User: A tryptophan sits in a loop at the site this antibody Fv faces on a DUF1064 domain-containing protein from Enterococcus.

Target: VTIDCYTFDSQKEANFYKKFVKNCGLPFEVHPRFKLTELTPTADGIGKISAIAYSPDFIIKNLDGSWRHVIDIKNSFGVYGIDQSVKLRFRLFALRYGHPVEAIVVRARYFKVITQGVTKPLNEKRPFITDNFDYEW

Starting binder: VH: EVKLVESGGGLVKPGGSLKLSCAASGFPFAQFLMSWVRQSPEKRLEWVAEVDQGETNKYYPDTVTGRFTISRDNAKNILYLEMSSLRSEDTAMYYCTRVSYTKNVDRLIVYWGQGTLVTVSA VL: DILLTQSPASLSASVGETVTITCRASENVKNLLAWYQQKQGKSPQLLVYNADKLAEGVPSRFSGSGSDTQFSLKINTLQPEDFGTYYCQHLYRRPYTFGGGTKLEIK

Predicted structure:
Amino acid sequence: VTIDCYTFDSQKEANFYKKFVKNCGLPFEVHPRFKLTELTPTADGIGKISAIAYSPDFIIKNLDGSWRHVIDIKNSFGVYGIDQSVKLRFRLFALRYGHPVEAIVVRARYFKVITQGVTKPLNEKRPFITDNFDYEW
Amino acid sequence: EVKLVESGGGLVKPGGSLKLSCAASGFPFAQFLMSWVRQSPEKRLEWVAEVDQGETNKYYPDTVTGRFTISRDNAKNILYLEMSSLRSEDTAMYYCTRVSYTKNVDRLIVYWGQGTLVTVSA
Amino acid sequence: DILLTQSPASLSASVGETVTITCRASENVKNLLAWYQQKQGKSPQLLVYNADKLAEGVPSRFSGSGSDTQFSLKINTLQPEDFGTYYCQHLYRRPYTFGGGTKLEIK
Repeated sequence: VTIDCYTFDSQKEANFYKKFVKNCGLPFEVHPRFKLTELTPTADGIGKISAIAYSPDFIIKNLDGSWRHVIDIKNSFGVYGIDQSVKLRFRLFALRYGHPVEAIVVRARYFKVITQGVTKPLNEKRPFITDNFDYEW
Repeated sequence: EVKLVESGGGLVKPGGSLKLSCAASGFPFAQFLMSWVRQSPEKRLEWVAEVDQGETNKYYPDTVTGRFTISRDNAKNILYLEMSSLRSEDTAMYYCTRVSYTKNVDRLIVYWGQGTLVTVSA
Repeated sequence: DILLTQSPASLSASVGETVTITCRASENVKNLLAWYQQKQGKSPQLLVYNADKLAEGVPSRFSGSGSDTQFSLKINTLQPEDFGTYYCQHLYRRPYTFGGGTKLEIK
């Protein structure tokens, strides 16, 4: 699905972009790619360990350019059935960039937002449920 | 406050190598594009390298392509510039810069360090 | 590469005067042009971005104008701290080249 020169992997991503990201009034990126680990020689120097990369669906930025939300859109059951390799990528992303990924499942009247790769903050419930896109981190 | 402190400059012979460092503080370093700009003794400014947040993309002008390598360590908040096959025309003050650039807001904010001097001379 | 040509290369002026520095691009760079001030012994500092927008903390006596290939920086009522060298830079496409600079000296 192609909207505003962006190609989305699903209609769910495209709908989220149109409804919430496109007109949020903040800077954003769509499908940016991030290195999580480096291509690294083995100890004997003969082979190389493959790099690991990850692309969230969206990054919403503050006006100073810092990251407000790193968003990965999931199906209705994707949050509970997220593949272990994907969960490791979320943890590596949080480790390397200091900002967790938010897995988001969109419902008719609300988002289900589950922060990935980090321990739950003290005194906060998870998952976080909101119908307001401009939630604070 | 945003703070960028360069180090690693010095005197080197033509054909030599040098690695510059830039220690960053006061902002979430891993979230920003970073670049190097140099200033010649004749006071000419030249952009010489840029790297994105994840080191997925690195960019250089033709004057340094193949000789300079930009890199970053997001865990330590350090930007690097590895320079090899150095020439006398590479003599300059090298500045670390933070780049703010977004596709949907046409806005650019550039913070500069104090610079580190590289002299290439026989 | 996009060539930026600044005029004049040097300029003498007195405190209280108004000066204008120009920057001409060899290709259309839209409004993606920045101006920097560099005082002796210091790193450059951003004055103007997107051709006409003042960076935070820059006095209103500075103003930028122009688009496409012709750009100007105007400094009204020069102050002693305004003497130094001024550079333009385009941010349209890599490589992001700079103008050759304009040295503003006290008369």

Where do they meet?

Reply: The heavy chain's three binding loops lie against that tryptophan, Trp67, and target residues including Pro27, Arg33 and Tyr97. HC and LC denote the binder's heavy and light chains, each numbered sequentially. Every structure and binding outcome here is computed, not measured.

User: How's binding affected by HC Gly54 to Tyr with HC Asn104 to Asp?

Reply: The glycine grazes target Phe34, Lys35, Arg96 and Tyr97; the asparagine rests on Pro27 and Phe28, hydrogen-bonding to the latter's backbone. Predicted binding suffers badly, so the parent sequence stays. No reliable pose emerges, perhaps because of the added bulk or charge.

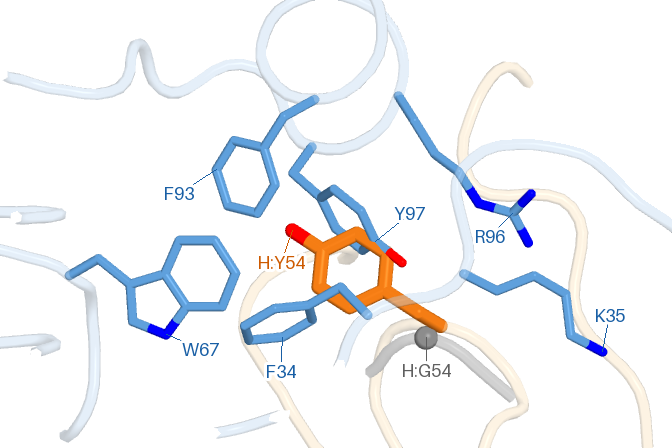
HC Gly54 to Tyr, overlaid on the parent pose near target Phe34, Lys35 and Tyr97, with old in gray, new in orange and the target in blue. Throughout, dashed lines are the polar contacts of just the one model drawn; the text follows the consensus of the predictions, so the two can differ.

User: Does HC Tyr101 to Ser with HC Arg107 to Pro improve affinity?

Reply: The tyrosine brushes target Lys61, and the arginine Leu63. Predicted affinity drops, and the mutant cannot be placed confidently. Losing such light contacts explains little, though proline may distort the loop.

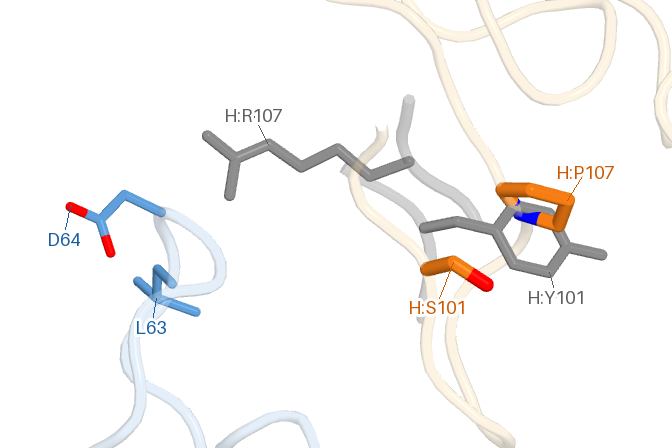
HC Tyr101 to Ser and Arg107 to Pro, with target Leu63 and Asp64.

User: Is HC Thr56 to Ile with HC Arg107 to Phe deleterious?

Reply: The threonine lies against target Arg33 and hydrogen-bonds to its backbone; the arginine skims Leu63. The pair is predicted to be advantageous, and this mutant becomes the parent sequence.

HC Ile56 spans target Arg33, Phe34 and Lys35, while HC Phe107 finds no lasting partner. HC Gly54 gains a backbone-to-backbone hydrogen bond with target Lys35, and HC Tyr101 settles against target Pro27 and Lys61 as HC Thr102 leaves Pro27. Isoleucine's larger nonpolar surface plausibly suits this stretch, though either mutation could be responsible.

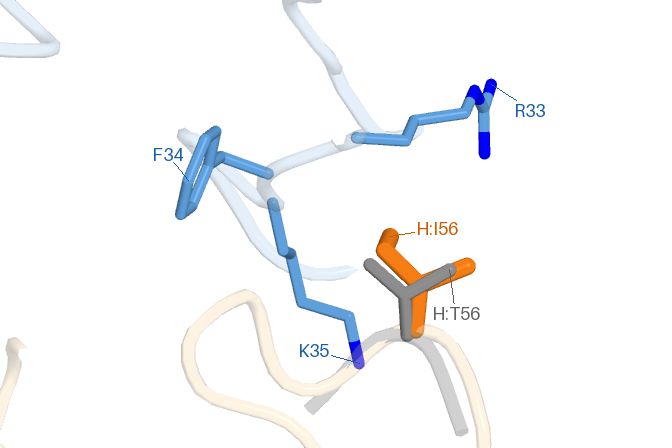
HC Thr56 to Ile, with target Arg33, Phe34 and Lys35.

User: Does HC Ala30 to Tyr with HC Phe32 to Leu make a better or worse binder?

Reply: The alanine just reaches target Trp67 and Tyr97; the phenylalanine covers Asp64, Gly65 and Ser66. The prediction is a far worse binder with no dependable pose. Tyrosine may crowd the site, or leucine may fit the target loop less well than a flat ring.

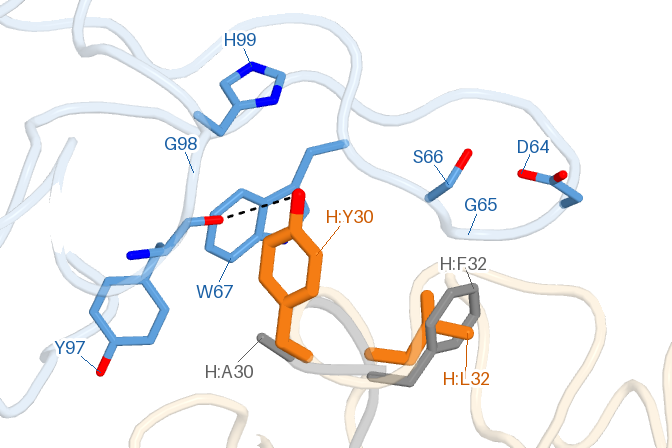
HC Phe32 to Leu and Ala30 to Tyr, with target Asp64 through Trp67 and Tyr97.

User: How's binding affected by HC Gln31 to Asp with HC Ser100 to Thr?

Reply: The glutamine leans on target Trp67 and shares hydrogen bonds with it; the serine grazes Asp64. The computed effect is strongly negative, leaving the pose uncertain. Aspartate may be too short, and its side chain cannot donate a hydrogen bond.

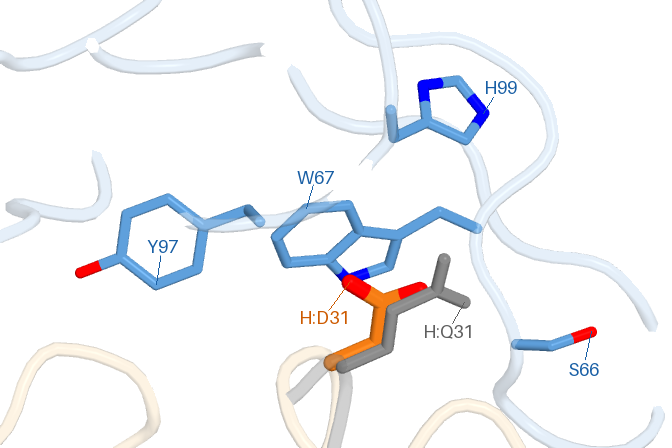
HC Gln31 to Asp, overlaid on the parent pose near target Ser66, Trp67 and Tyr97.

User: Does HC Pro28 to Leu with HC Gly54 to Val improve affinity?

Reply: The proline brushes target Ser66, and the glycine bonds to the backbone of Lys35. Predicted affinity drops sharply, with no convincing pose. A branched side chain could hold the two backbones apart.

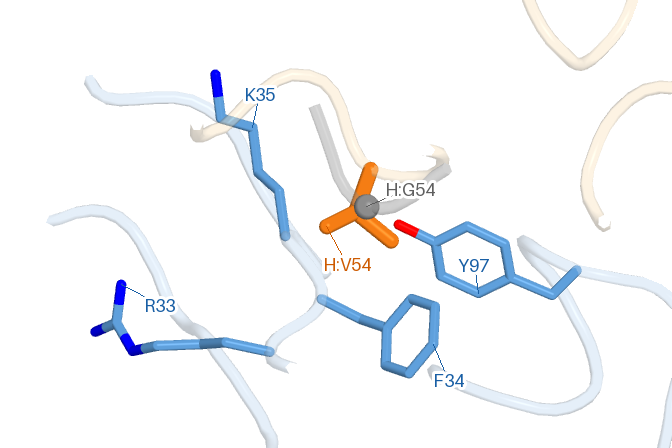
HC Gly54 to Val, overlaid on the parent pose near target Phe34, Lys35 and Tyr97.

User: Is HC Gly54 to Tyr with HC Ile56 to Leu deleterious?

Reply: The glycine makes that same bond, while the isoleucine covers target Arg33 through Lys35. The pair is modelled as highly deleterious, and its placement is unresolved. Both mutants carrying this tyrosine fare badly, which suggests crowding, though leucine may contribute.

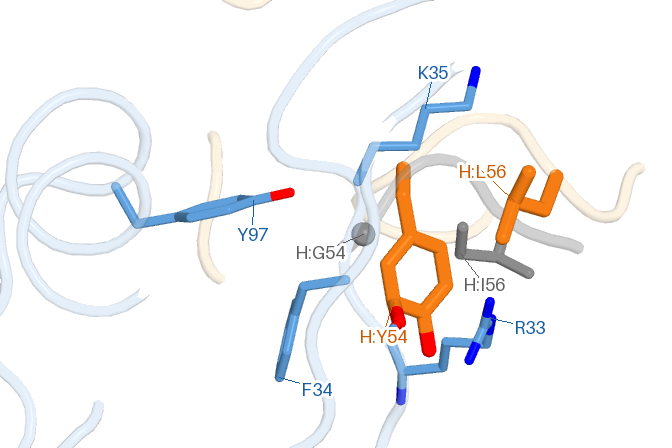
HC Gly54 to Tyr and Ile56 to Leu, with target Arg33 through Lys35 and Tyr97.

User: Does HC Ala30 to Gly with HC Gly54 to Ala make a better or worse binder?

Reply: HC Ala30 skims target Trp67 and Tyr97, and HC Gly54 pairs with target Lys35. A much worse binder is predicted, without a trustworthy pose. Even a methyl group may be too much at HC position 54, although no mutant changes it alone.

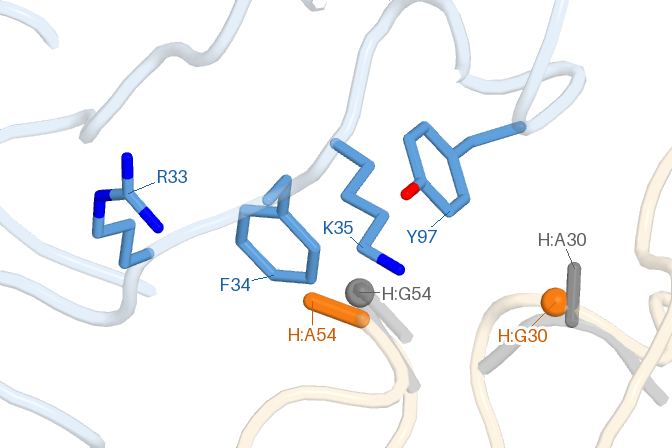
HC Gly54 to Ala and Ala30 to Gly, with target Phe34, Lys35 and Tyr97.

User: How's binding affected by HC Gln53 to Ile with HC Tyr101 to Lys?

Reply: The glutamine hydrogen-bonds to target Glu29 and rests on Trp67. The tyrosine lies against target Pro27, Glu29 and Lys61, hydrogen-bonding to the last two. Predicted binding falls steeply, and no clear pose remains. Isoleucine lacks the amide, and lysine might repel target Lys61.

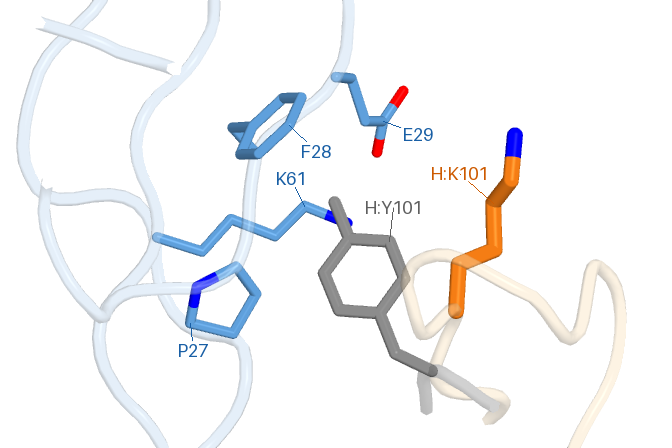
HC Tyr101 to Lys, with target Pro27, Glu29 and Lys61.

User: Does HC Leu33 to Ile with HC Asp52 to Glu improve affinity?

Reply: Neither original residue touches the target consistently. Predicted affinity improves, and both mutations join the parent sequence. The replacements also lack steady contacts, but the HC Gly54 backbone gains a hydrogen bond to target Tyr97, while HC Tyr101 comes off target Pro27. The benefit may be indirect, through loop shape, and cannot be assigned to either mutation.

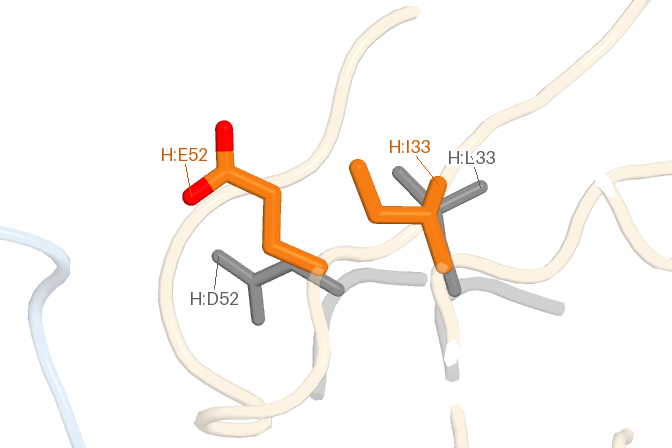
HC Asp52 to Glu and Leu33 to Ile, with no target residue near enough to draw.

User: Is HC Val99 to Ile with HC Val105 to Gly deleterious?

Reply: HC Val99 has no regular target partner; HC Val105 sits on target Leu26 and Pro27. The pair is predicted to be deleterious. The glycine only grazes Pro27, and the lost hydrophobic packing probably outweighs a hydrogen bond gained between HC Tyr101 and target Lys61.

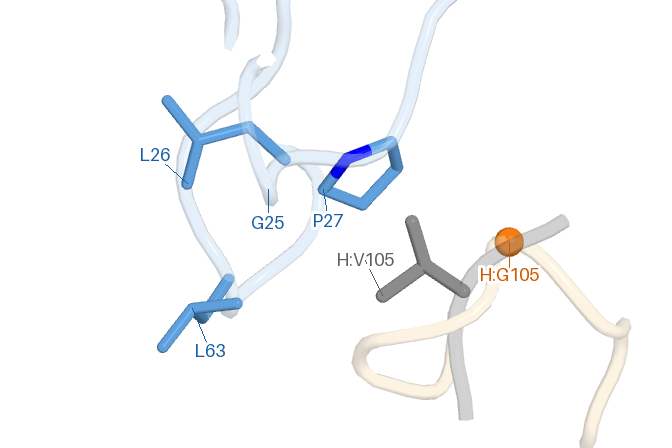
HC Val105 to Gly, with target Leu26, Pro27 and Leu63.

User: Does HC Gln53 to Asp with HC Lys103 to Arg make a better or worse binder?

Reply: The glutamine engages target Glu29 and Trp67; the lysine makes no lasting contact. A far worse binder is expected, with its pose unsettled. Aspartate would replace a hydrogen-bond donor with a negative charge, plausibly repelling Glu29.

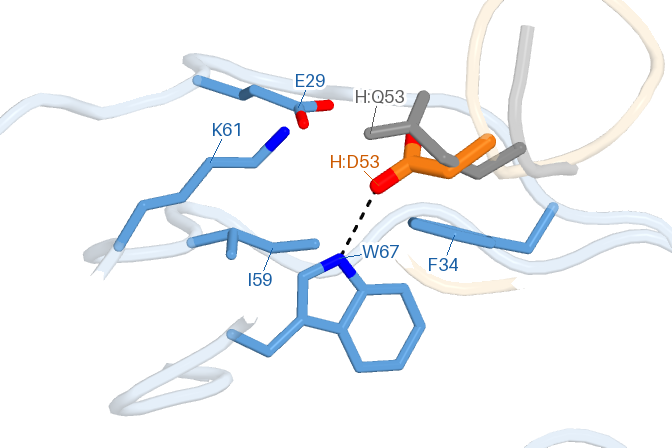
HC Gln53 to Asp, with target Glu29, Ile59 and Trp67.

User: How's binding affected by HC Gln53 to Asp with HC Val99 to Ile?

Reply: Again, only the glutamine has steady contacts, with target Glu29 and Trp67. The predicted effect is severely negative, with no credible pose. Two different pairings now implicate the aspartate, though neither isolates it.

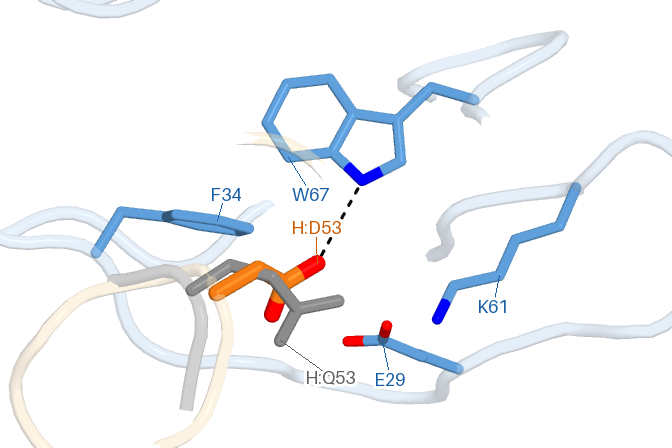
HC Gln53 to Asp, with target Glu29, Phe34, Lys61 and Trp67.

User: Does HC Gln31 to Ile with HC Asn104 to Asp improve affinity?

Reply: The glutamine holds target Trp67 through packing and hydrogen bonds; the asparagine rests on Phe28. Computed affinity drops greatly, and the mutant cannot be reliably positioned. Losing either neutral amide could be the cause.

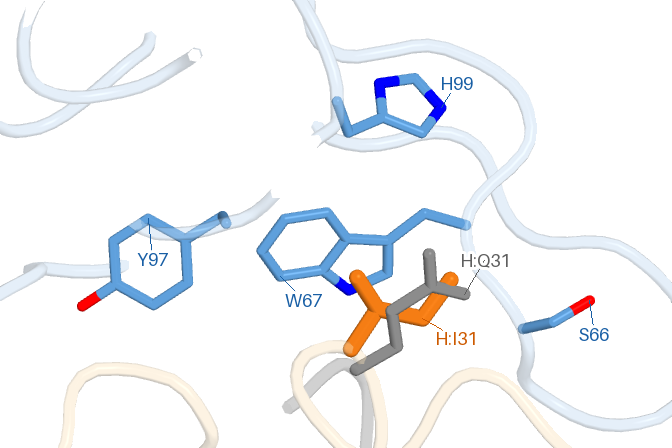
HC Gln31 to Ile, with target Ser66, Trp67, Tyr97 and His99.

User: Which design comes out best?

Reply: The one carrying HC Leu33 to Ile, Asp52 to Glu, Thr56 to Ile and Arg107 to Phe, with LC unchanged. It is predicted to bind far better than the start, with moderate confidence in the interface.

Final binder: VH: EVKLVESGGGLVKPGGSLKLSCAASGFPFAQFIMSWVRQSPEKRLEWVAEVEQGEINKYYPDTVTGRFTISRDNAKNILYLEMSSLRSEDTAMYYCTRVSYTKNVDFLIVYWGQGTLVTVSA VL: DILLTQSPASLSASVGETVTITCRASENVKNLLAWYQQKQGKSPQLLVYNADKLAEGVPSRFSGSGSDTQFSLKINTLQPEDFGTYYCQHLYRRPYTFGGGTKLEIK

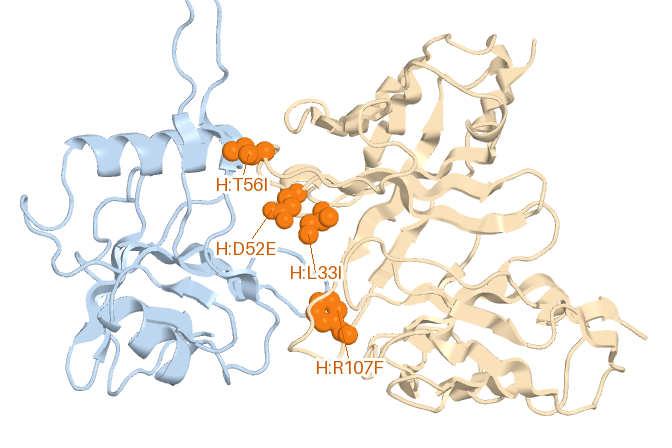
The final complex, with the target pale blue, the binder pale orange and mutated side chains as orange spheres.

User: What does this target want from a binder?

Reply: The predictions favor glutamines at HC 31 and 53 against target Trp67, the latter also bonding to Glu29. They favor glycine at HC 54, whose backbone reaches target Lys35 and Tyr97, and isoleucine at HC 56 along target Arg33 through Lys35. Between them, HC Glu55 forms a salt bridge with target Arg96, despite lying near Glu38.

Nonpolar side chains supply much of the remaining contact: HC Phe32 on target Gly65 and Ser66, HC Val105 on Leu26 and Pro27, HC Ile109 on Asp64 and, in the final model, HC Phe107 on Pro27 and Leu63. Neutral HC Asn104 meets target Phe28.

Because the mutations come in pairs, individual preferences remain inferences. The predictions argue against any side chain at HC 54, aspartate or isoleucine at HC 31 or 53, aspartate at HC 104, removing the rings at HC 32 or 101, and glycine at HC 105.